Fitting an antibody Fv to LADA_0H03136g1_1

The surface this antibody covers on LADA_0H03136g1_1, a protein from Lachancea, comprises an arginine-rich helix, neighboring loops and a C-terminal tail bearing proline, histidine and phenylalanine.

Target sequence: MDTKDILLTLESIKKACSALCRQEQRRTLLSKDTRLFLESVFEKKRCPNSRERKAIADKCGLTPVQVGVWFRNRRARFVPHFT

Starting design: VH: QVQLVQSGAEVKKPGSSVKVSCKASGGSSDDYIYGWVRQAPGQGLEWVGSVVTASGFTNYARKFQGRVTITADKSSNIAYMELTSLRFEDTAVYYCARKKVYVSLNEDPDSEDDQPVWGQGTTVTVSS VL: QSALTQPPSASGSPGQSVTISCTGTYNDAIDMDLVSWYQQHAGKVPKLMIFEANKRPSGVPDRFSGSKSGNTASLTVSGLQAEDEADYYCSSLDFSQREQVFGGGTKLTVL

Structure prediction before any mutation:
């Protein structure tokens, strides 16, 4: 899966979630909607690149670094590895 | 700095089993992934398997599936790798390594504390 | 043999640059964005030099750099020094088999 595929997925999900997004709390604990969104992206792309992380971050109200941490932790739960 | 200290060298006969331990010298309440990598004489690194301390969830390289069991005892900070039905080609140095998991979303994921730490290796020799 | 292919050897003279390749075989299951590079001196434990294709751990000199293009990751060692003589291994994840994988290794000789 390439960058275009993940960006298209984000656009589709963004349309479905735009009315429900709570931007005021983007820097707090992860909401259920945010977790579901991140899981849906993970199904398509296990390791987003820097542009993809920025796009995901913008949607979730997280920083690109926080998105990177989420995916790193999620990969460790999928394929435990020490690096 | 944490050190991983592995159990001593072992000489085993074909068909027997070996259990290698890997103890972290410093205590911690954090969760880790312990991985086992082996290296036969003059050969490259080969992943054997890994375990997550929090859940006990494991994954093993296909060639070892059915012969290897990897565990971690969170209370003692010891990880174990047991390899059964030993063959001559299992002769290798067995390394453990560990990496911290469950880094807070607000922490720097590339910090020195997130890098793997390696044990000194345990030589396992299978000979008749 | 390995899902990651490396040349068996590489060499360079002091001060030069050497690039070691690591190529995934035949599938999208191995994510080259997750490639790590390990250095191993004879009789020593491996040391992480690069992770996530191009990130350098604290304490690793910036003359070690990593890159990725398509299905090939590369480790470049610039300003080659005698102590860089070692075996170098790439590693990544095979998501289809749920395995961590290593390349076969490259012996770097400093001439």
């Amino acid at each position: 899966m390439d960058t275009k595929d993940i960006l298209l997925t984000l656009e589709s999900i963004k349309k479905a979630c735009s009315a429900l997004c709570r931007q005021e709390q983007r820097r707090t604990l992860l909401s259920k909607d945010t977790r579901l969104f991140l899981e849906s992206v993970f199904e398509k792309k296990r390791c987003p690149n820097s542009r993809e992380r920025k796009a995901i971050a913008d949607k979730c109200g997280l920083t690109p670094v926080q998105v990177g941490v989420w995916f790193r932790n999620r990969r460790a739960r999928f394929v435990p590895h020490f690096t | 700095q944490v050190q991983l200290v592995q159990s001593g060298a072992e000489v085993k006969k074909p068909g027997s089993s070996v259990k290698v331990s890997c103890k972290a010298s410093g205590g911690s309440s954090d969760d880790y992934i312990y991985g086992w990598v082996r290296q036969a004489p003059g050969q490259g690194l080969e992943w054997v398997g890994s375990v997550v301390t929090a859940s006990g969830f494991t994954n093993y390289a296909r060639k070892f599936q059915g012969r290897v069991t990897i565990t971690a005892d969170k209370s003692s900070n010891i990880a174990y790798m047991e390899l059964t039905s030993l063959r001559f080609e299992d002769t290798a140095v067995y390394y453990c390594a560990r990496k911290k998991v469950y880094v807070s979303l607000n922490e720097d994921p590339d910090s020195e504390d997130d890098q793997p730490v390696w044990g000194q290796g345990t030589t396992v020799t299978v000979s008749s | 043999q390995s899902a990651l292919t490396q040349p068996p050897s590489a060499s360079g003279s002091p001060g030069q640059s050497v690039t070691i390749s690591c190529t995934g075989t035949y599938n999208d299951a191995i994510d080259m964005d997750l490639v790590s590079w390990y250095q191993q001196h004879a009789g020593k434990v491996p040391k992480l030099m690069i992770f996530e294709a191009n990130k350098r751990p604290s304490g690793v000199p910036d003359r070690f750099s990593g890159s990725k293009s398509g299905n090939t990751a590369s480790l470049t060692v610039s300003g080659l020094q005698a102590e860089d003589e070692a075996d170098y291994y790439c590693s990544s994840l095979d998501f289809s088999q749920r395995e961590q994988v290593f390349g076969g290794g490259t012996k770097l000789t400093v001439l």

All structures and outcomes here come from comparing computed predictions, not from measurement. Numbering runs sequentially along each chain. Binder residues are marked VH or VL, and unmarked residues are the target's.

At the start, CDR-H3 lies along the helix, with VH L105 against L30, Q66, V69 and W70. CDR-H2 meets P80, while F82 reaches between VH and VL.

Is VH V101L/Y102F predicted to outperform the starting design at binding? Yes, and it becomes the running best. In CDR-H3, leucine rests against A76, which valine only grazed, and phenylalanine sits closer against N73 than tyrosine did. Longer reach and the loss of a hydroxyl may improve the fit, though their effects cannot be separated.

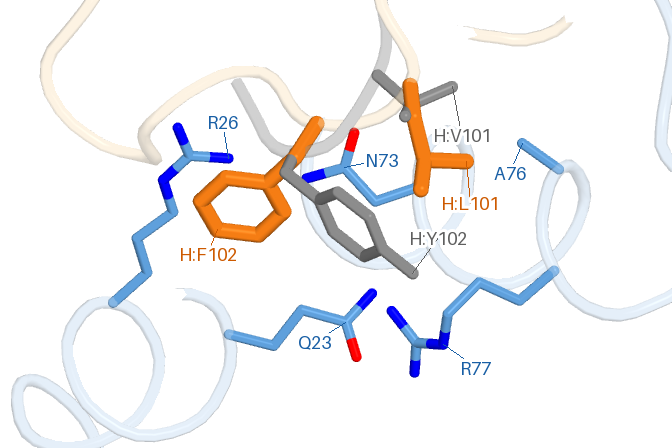
VH V101L/Y102F near N73, A76 and R77, with old side chains gray, new ones orange and target residues blue. These views use one predicted model apiece and draw its polar contacts as dashes; the text counts only contacts that most of the models share.

Would VH I33Q/V52W hurt the binder's grip? Yes, it is expected to weaken binding. The original CDR-H1 isoleucine touches P80 and H81, and the CDR-H2 valine touches P80. This candidate cannot be placed reliably, so it is only an inference that added polarity or bulk suits the tail poorly.

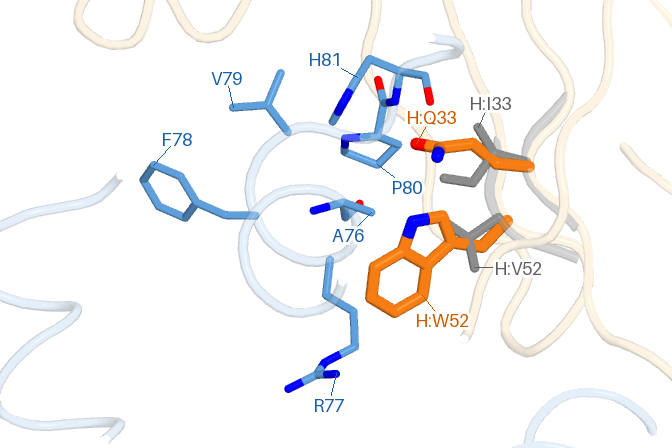
VH I33Q/V52W beside the target stretch from A76 to H81.

What is the verdict on VH F102L/V103P: tighter, looser or the same binding? Looser, by prediction. VH V103 lay against V69 and made a backbone hydrogen bond to N73. Proline, which lacks a backbone NH, does neither, and the new leucine takes over both contacts, suggesting that CDR-H3 slips by a residue. VL S36 and VL Y38 also release T83.

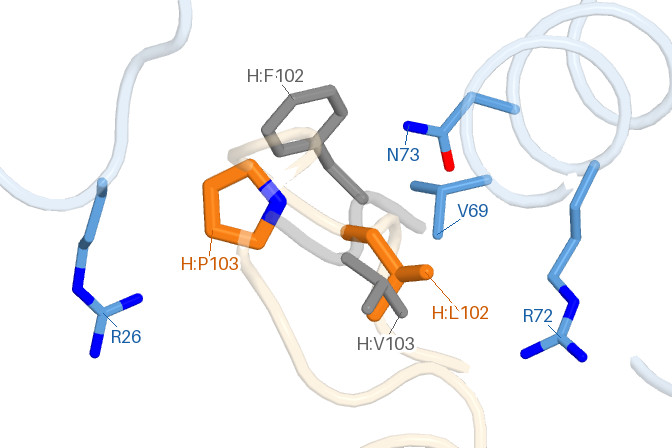
VH F102L/V103P with R26, V69, R72 and N73.

Does VH L101V/F102P outperform the running best? No, it is predicted to underperform. The shorter valine gives up A76. Proline trades phenylalanine's packing against N73 for a backbone hydrogen bond, while VH V103 loses its hold on N73 and V69. The loop probably fits the helix less closely.

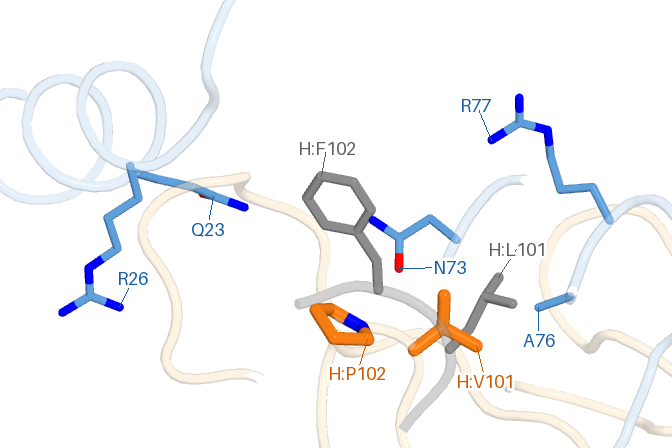
VH L101V/F102P with N73, A76 and R77.

Would VH F102P/VL Q100L loosen the hold on the target? Yes, modelled binding weakens. Proline only brushes N73. In CDR-L3, leucine keeps touching F82 but loses glutamine's contact with H81 and its hydrogen bond to the F82 backbone, which a hydrocarbon side chain cannot make. Either replacement could be responsible.

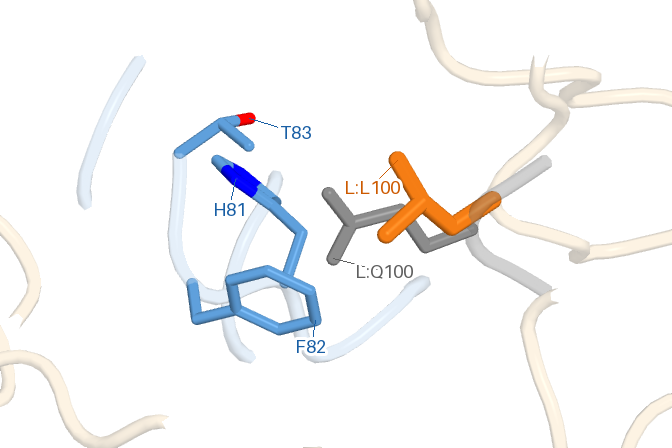
VL Q100L beside H81, F82 and T83.

Is binding tighter, looser or the same with VH S104I/P109Y? The prediction is looser. In the running best's CDR-H3, serine skims V69, while proline nestles against V65 and V69 and hydrogen-bonds through its backbone to R72. Larger residues may disturb that arrangement, but the candidate has no dependable structure to show it.

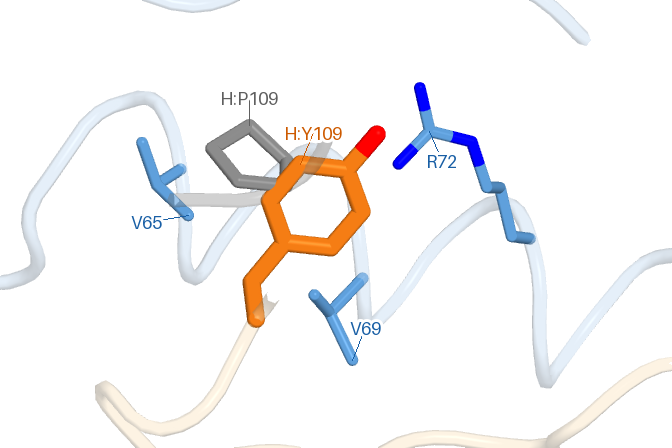
VH P109Y with V65, V69 and R72.

Does VH S104V/P109R bind better than the running best? No, it is computed to bind worse. Its placement is again uncertain, leaving the new contacts unknown. Arginine might repel R72, but losing proline's rigidity or serine's small size would account for both this candidate and the previous one.

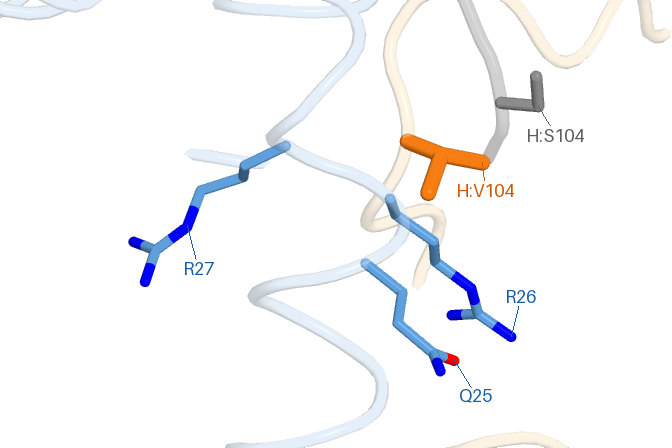
VH S104V near Q25, R26 and R27.

Would VH N59F/N106S hurt the grip? No, predicted binding holds about steady, and the running best stays unchanged. In CDR-H2, phenylalanine meets P80 as asparagine did. In CDR-H3, serine drops the hydrogen bond to Q66. The binder shifts, gaining contact with F82 while losing some with P80 and the salt bridge from VH D110 to R72. These changes may cancel.

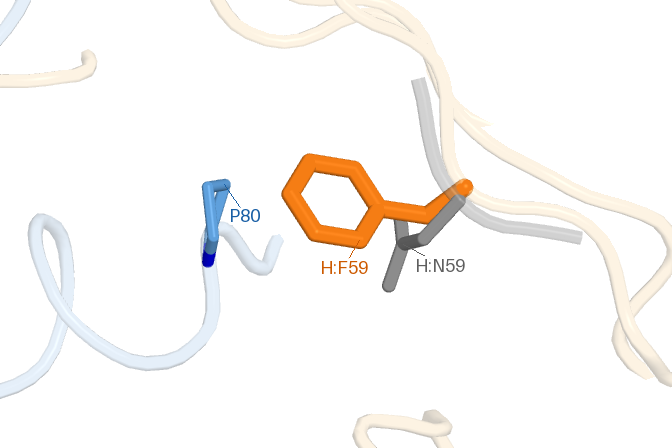
VH N59F beside P80.

What is the verdict on VH L101V/VL Q100V? Binding is expected to be looser. The replaced leucine covered A76, and the glutamine held H81 and F82. Valine is shorter than either and has no polar group, a plausible handicap, although no trustworthy arrangement of the complex emerges.

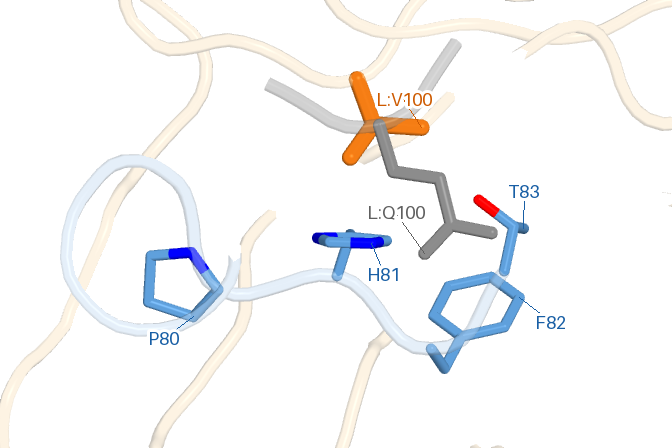
VL Q100V beside the tail from P80 to T83.

Does VH S50T/VL I30E outperform the running best? Yes, it is predicted to, and both replacements carry forward. In CDR-L1, isoleucine had no lasting target contact. Glutamate lies against K45 and R46, forms a salt bridge with R46 and hydrogen-bonds to the backbone of R46 and C47. In CDR-H2, threonine only grazes P80, where serine sat close. Matching an acid to a basic loop is the likelier benefit, but it is not tested alone, and contacts around R72 and F82 also rearrange.

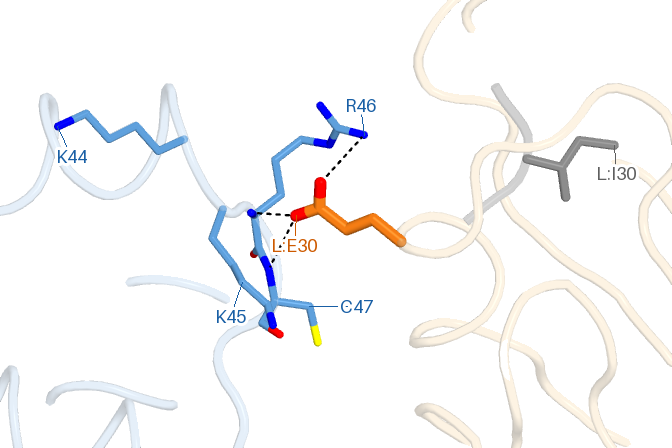
VL I30E with K44, K45, R46 and C47.

Would VH K100R/D114N hurt the binder's grip? No, the modelled grip improves, making this the running best. In CDR-H3, arginine keeps lysine's backbone hydrogen bond to R72, while asparagine gives up aspartate's salt bridge to that residue. VH P109 also leaves V65. These contacts do not explain the gain.

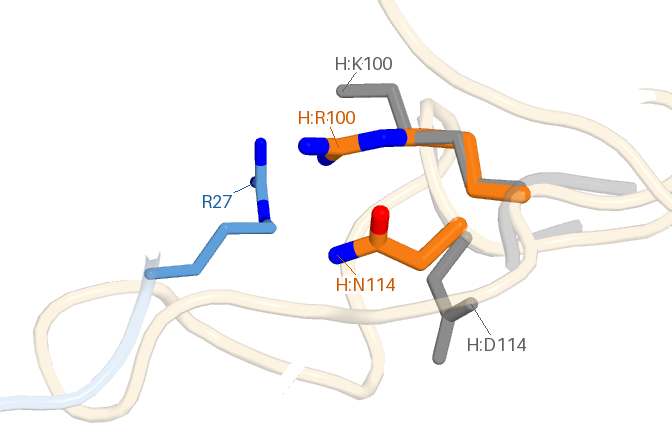
VH K100R/D114N, drawn with R27.

Is binding tighter, looser or the same with VH L101V/N114D? Far looser, by prediction. Valine loses leucine's backbone hydrogen bond to R72, and the restored aspartate does not recover its salt bridge. VH R100 and VH V103 also let go of R72, while CDR-H1 aspartates pair with R22 and R26. Those new charge pairs apparently cannot make up for a poorer hold on the helix.

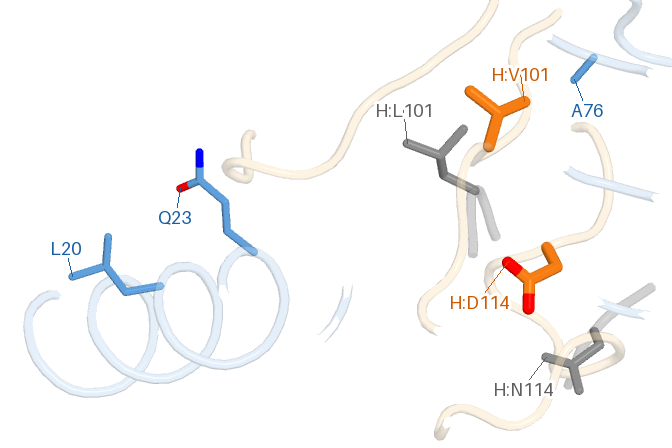
VH L101V/N114D with L20, Q23 and A76.

Does VH L101V/F102L outperform the running best? No, its computed binding is far worse. Valine makes no stable contact, and the new leucine touches V69 where phenylalanine touched N73. The backbone hydrogen bonds from VH positions 100 and 101 to R72 vanish again. Their loss may outweigh new bonds from VH N106 to Q66 and VH P109 to R72.

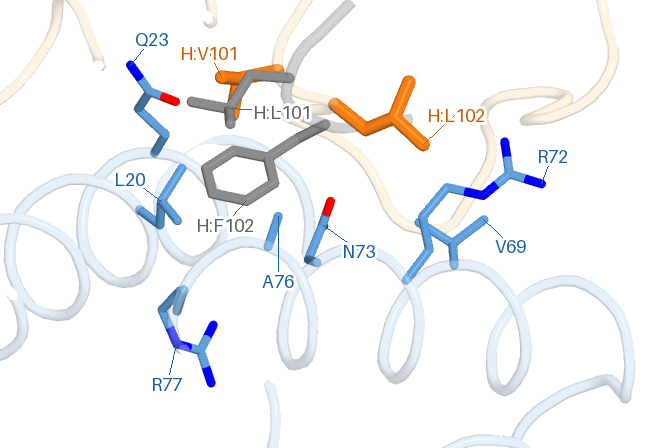
VH L101V/F102L with V69, R72, N73 and A76.

Would VH F102P/S104D weaken the hold on the target? Yes, it is expected to. Proline retains contact with N73, and aspartate only skims V69 and the stretch from Q25 to T28, forming no salt bridge. VH R100 and VH L101 lose their backbone bonds to R72, perhaps because proline reshapes the loop.

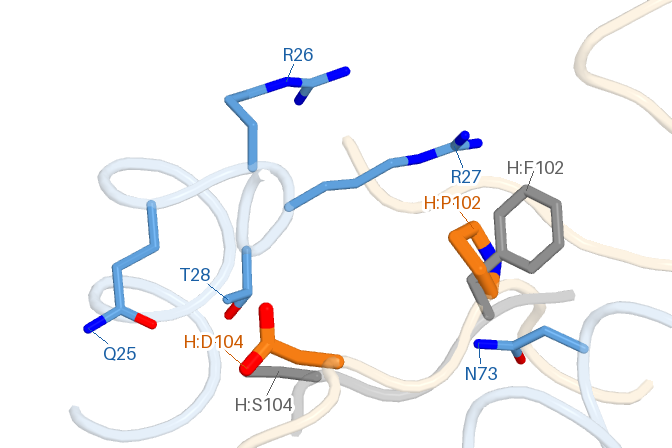
VH F102P/S104D with Q25, R26, R27, T28 and N73.

What is the verdict on VH I33V/V103L? Predicted binding is tighter, and both replacements are kept. In CDR-H1, the smaller valine preserves contact with P80 and H81 and adds F82. In CDR-H3, leucine leaves V69 but still meets R72 and keeps the backbone bond to N73. VH L101 now reaches P80 and VH F102 reaches A76, suggesting a closer overall fit.

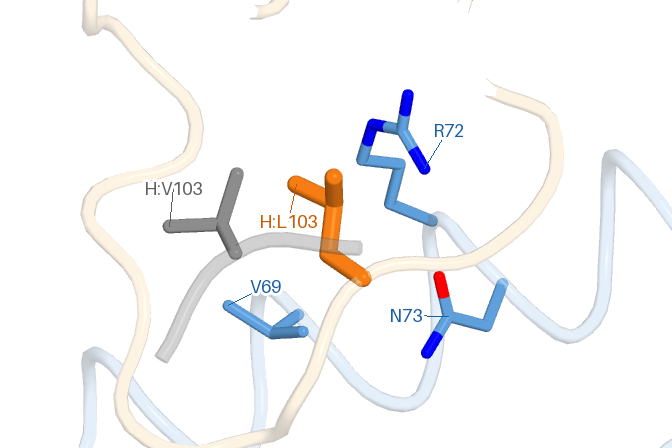
VH V103L with V69, R72 and N73.

The best design overall combines VH I33V/S50T/K100R/V101L/Y102F/V103L/D114N with VL I30E. Its interface is modelled with confidence, and it is predicted to bind far better than the start.

Final design: VH: QVQLVQSGAEVKKPGSSVKVSCKASGGSSDDYVYGWVRQAPGQGLEWVGTVVTASGFTNYARKFQGRVTITADKSSNIAYMELTSLRFEDTAVYYCARKRLFLSLNEDPDSEDNQPVWGQGTTVTVSS VL: QSALTQPPSASGSPGQSVTISCTGTYNDAEDMDLVSWYQQHAGKVPKLMIFEANKRPSGVPDRFSGSKSGNTASLTVSGLQAEDEADYYCSSLDFSQREQVFGGGTKLTVL

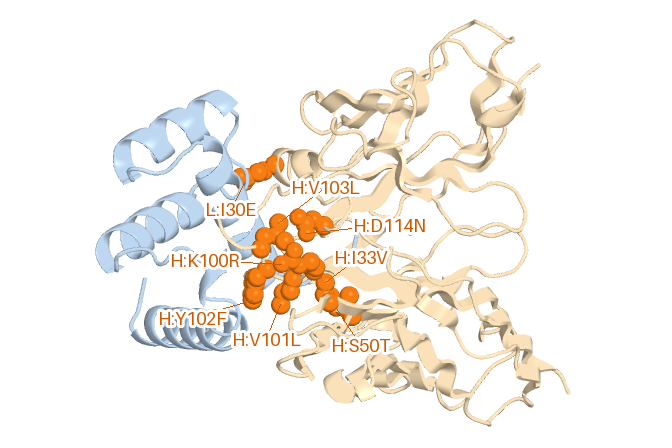
The final complex, with the target pale blue, the binder pale orange and side chains that differ from the start as orange spheres.

Along the target's helix, the predictions favor a hydrophobic CDR-H3 whose backbone can bond to R72 and N73, with leucine at VH 101, VH 103 and VH 105 and phenylalanine at VH 102. Around the tail, they favor compact nonpolar residues at VH 33 and VH 52, a hydrophobic framework pocket for F82, and a hydrogen-bonding glutamine at VL 100. Near R46, they favor acids, with VL E30 joining VL D28 and VL D31 in salt bridges.

They disfavor valine at VH 101, proline or leucine at VH 102, proline at VH 103, nonpolar replacements at VL 100, and larger residues at VH 104 and VH 109 together. Every replacement comes paired with another, so these preferences are inferred from combinations. A salt bridge alone is no promise of better predicted binding, and the favored designs keep CDR-H3 seated on the helix while holding the tail.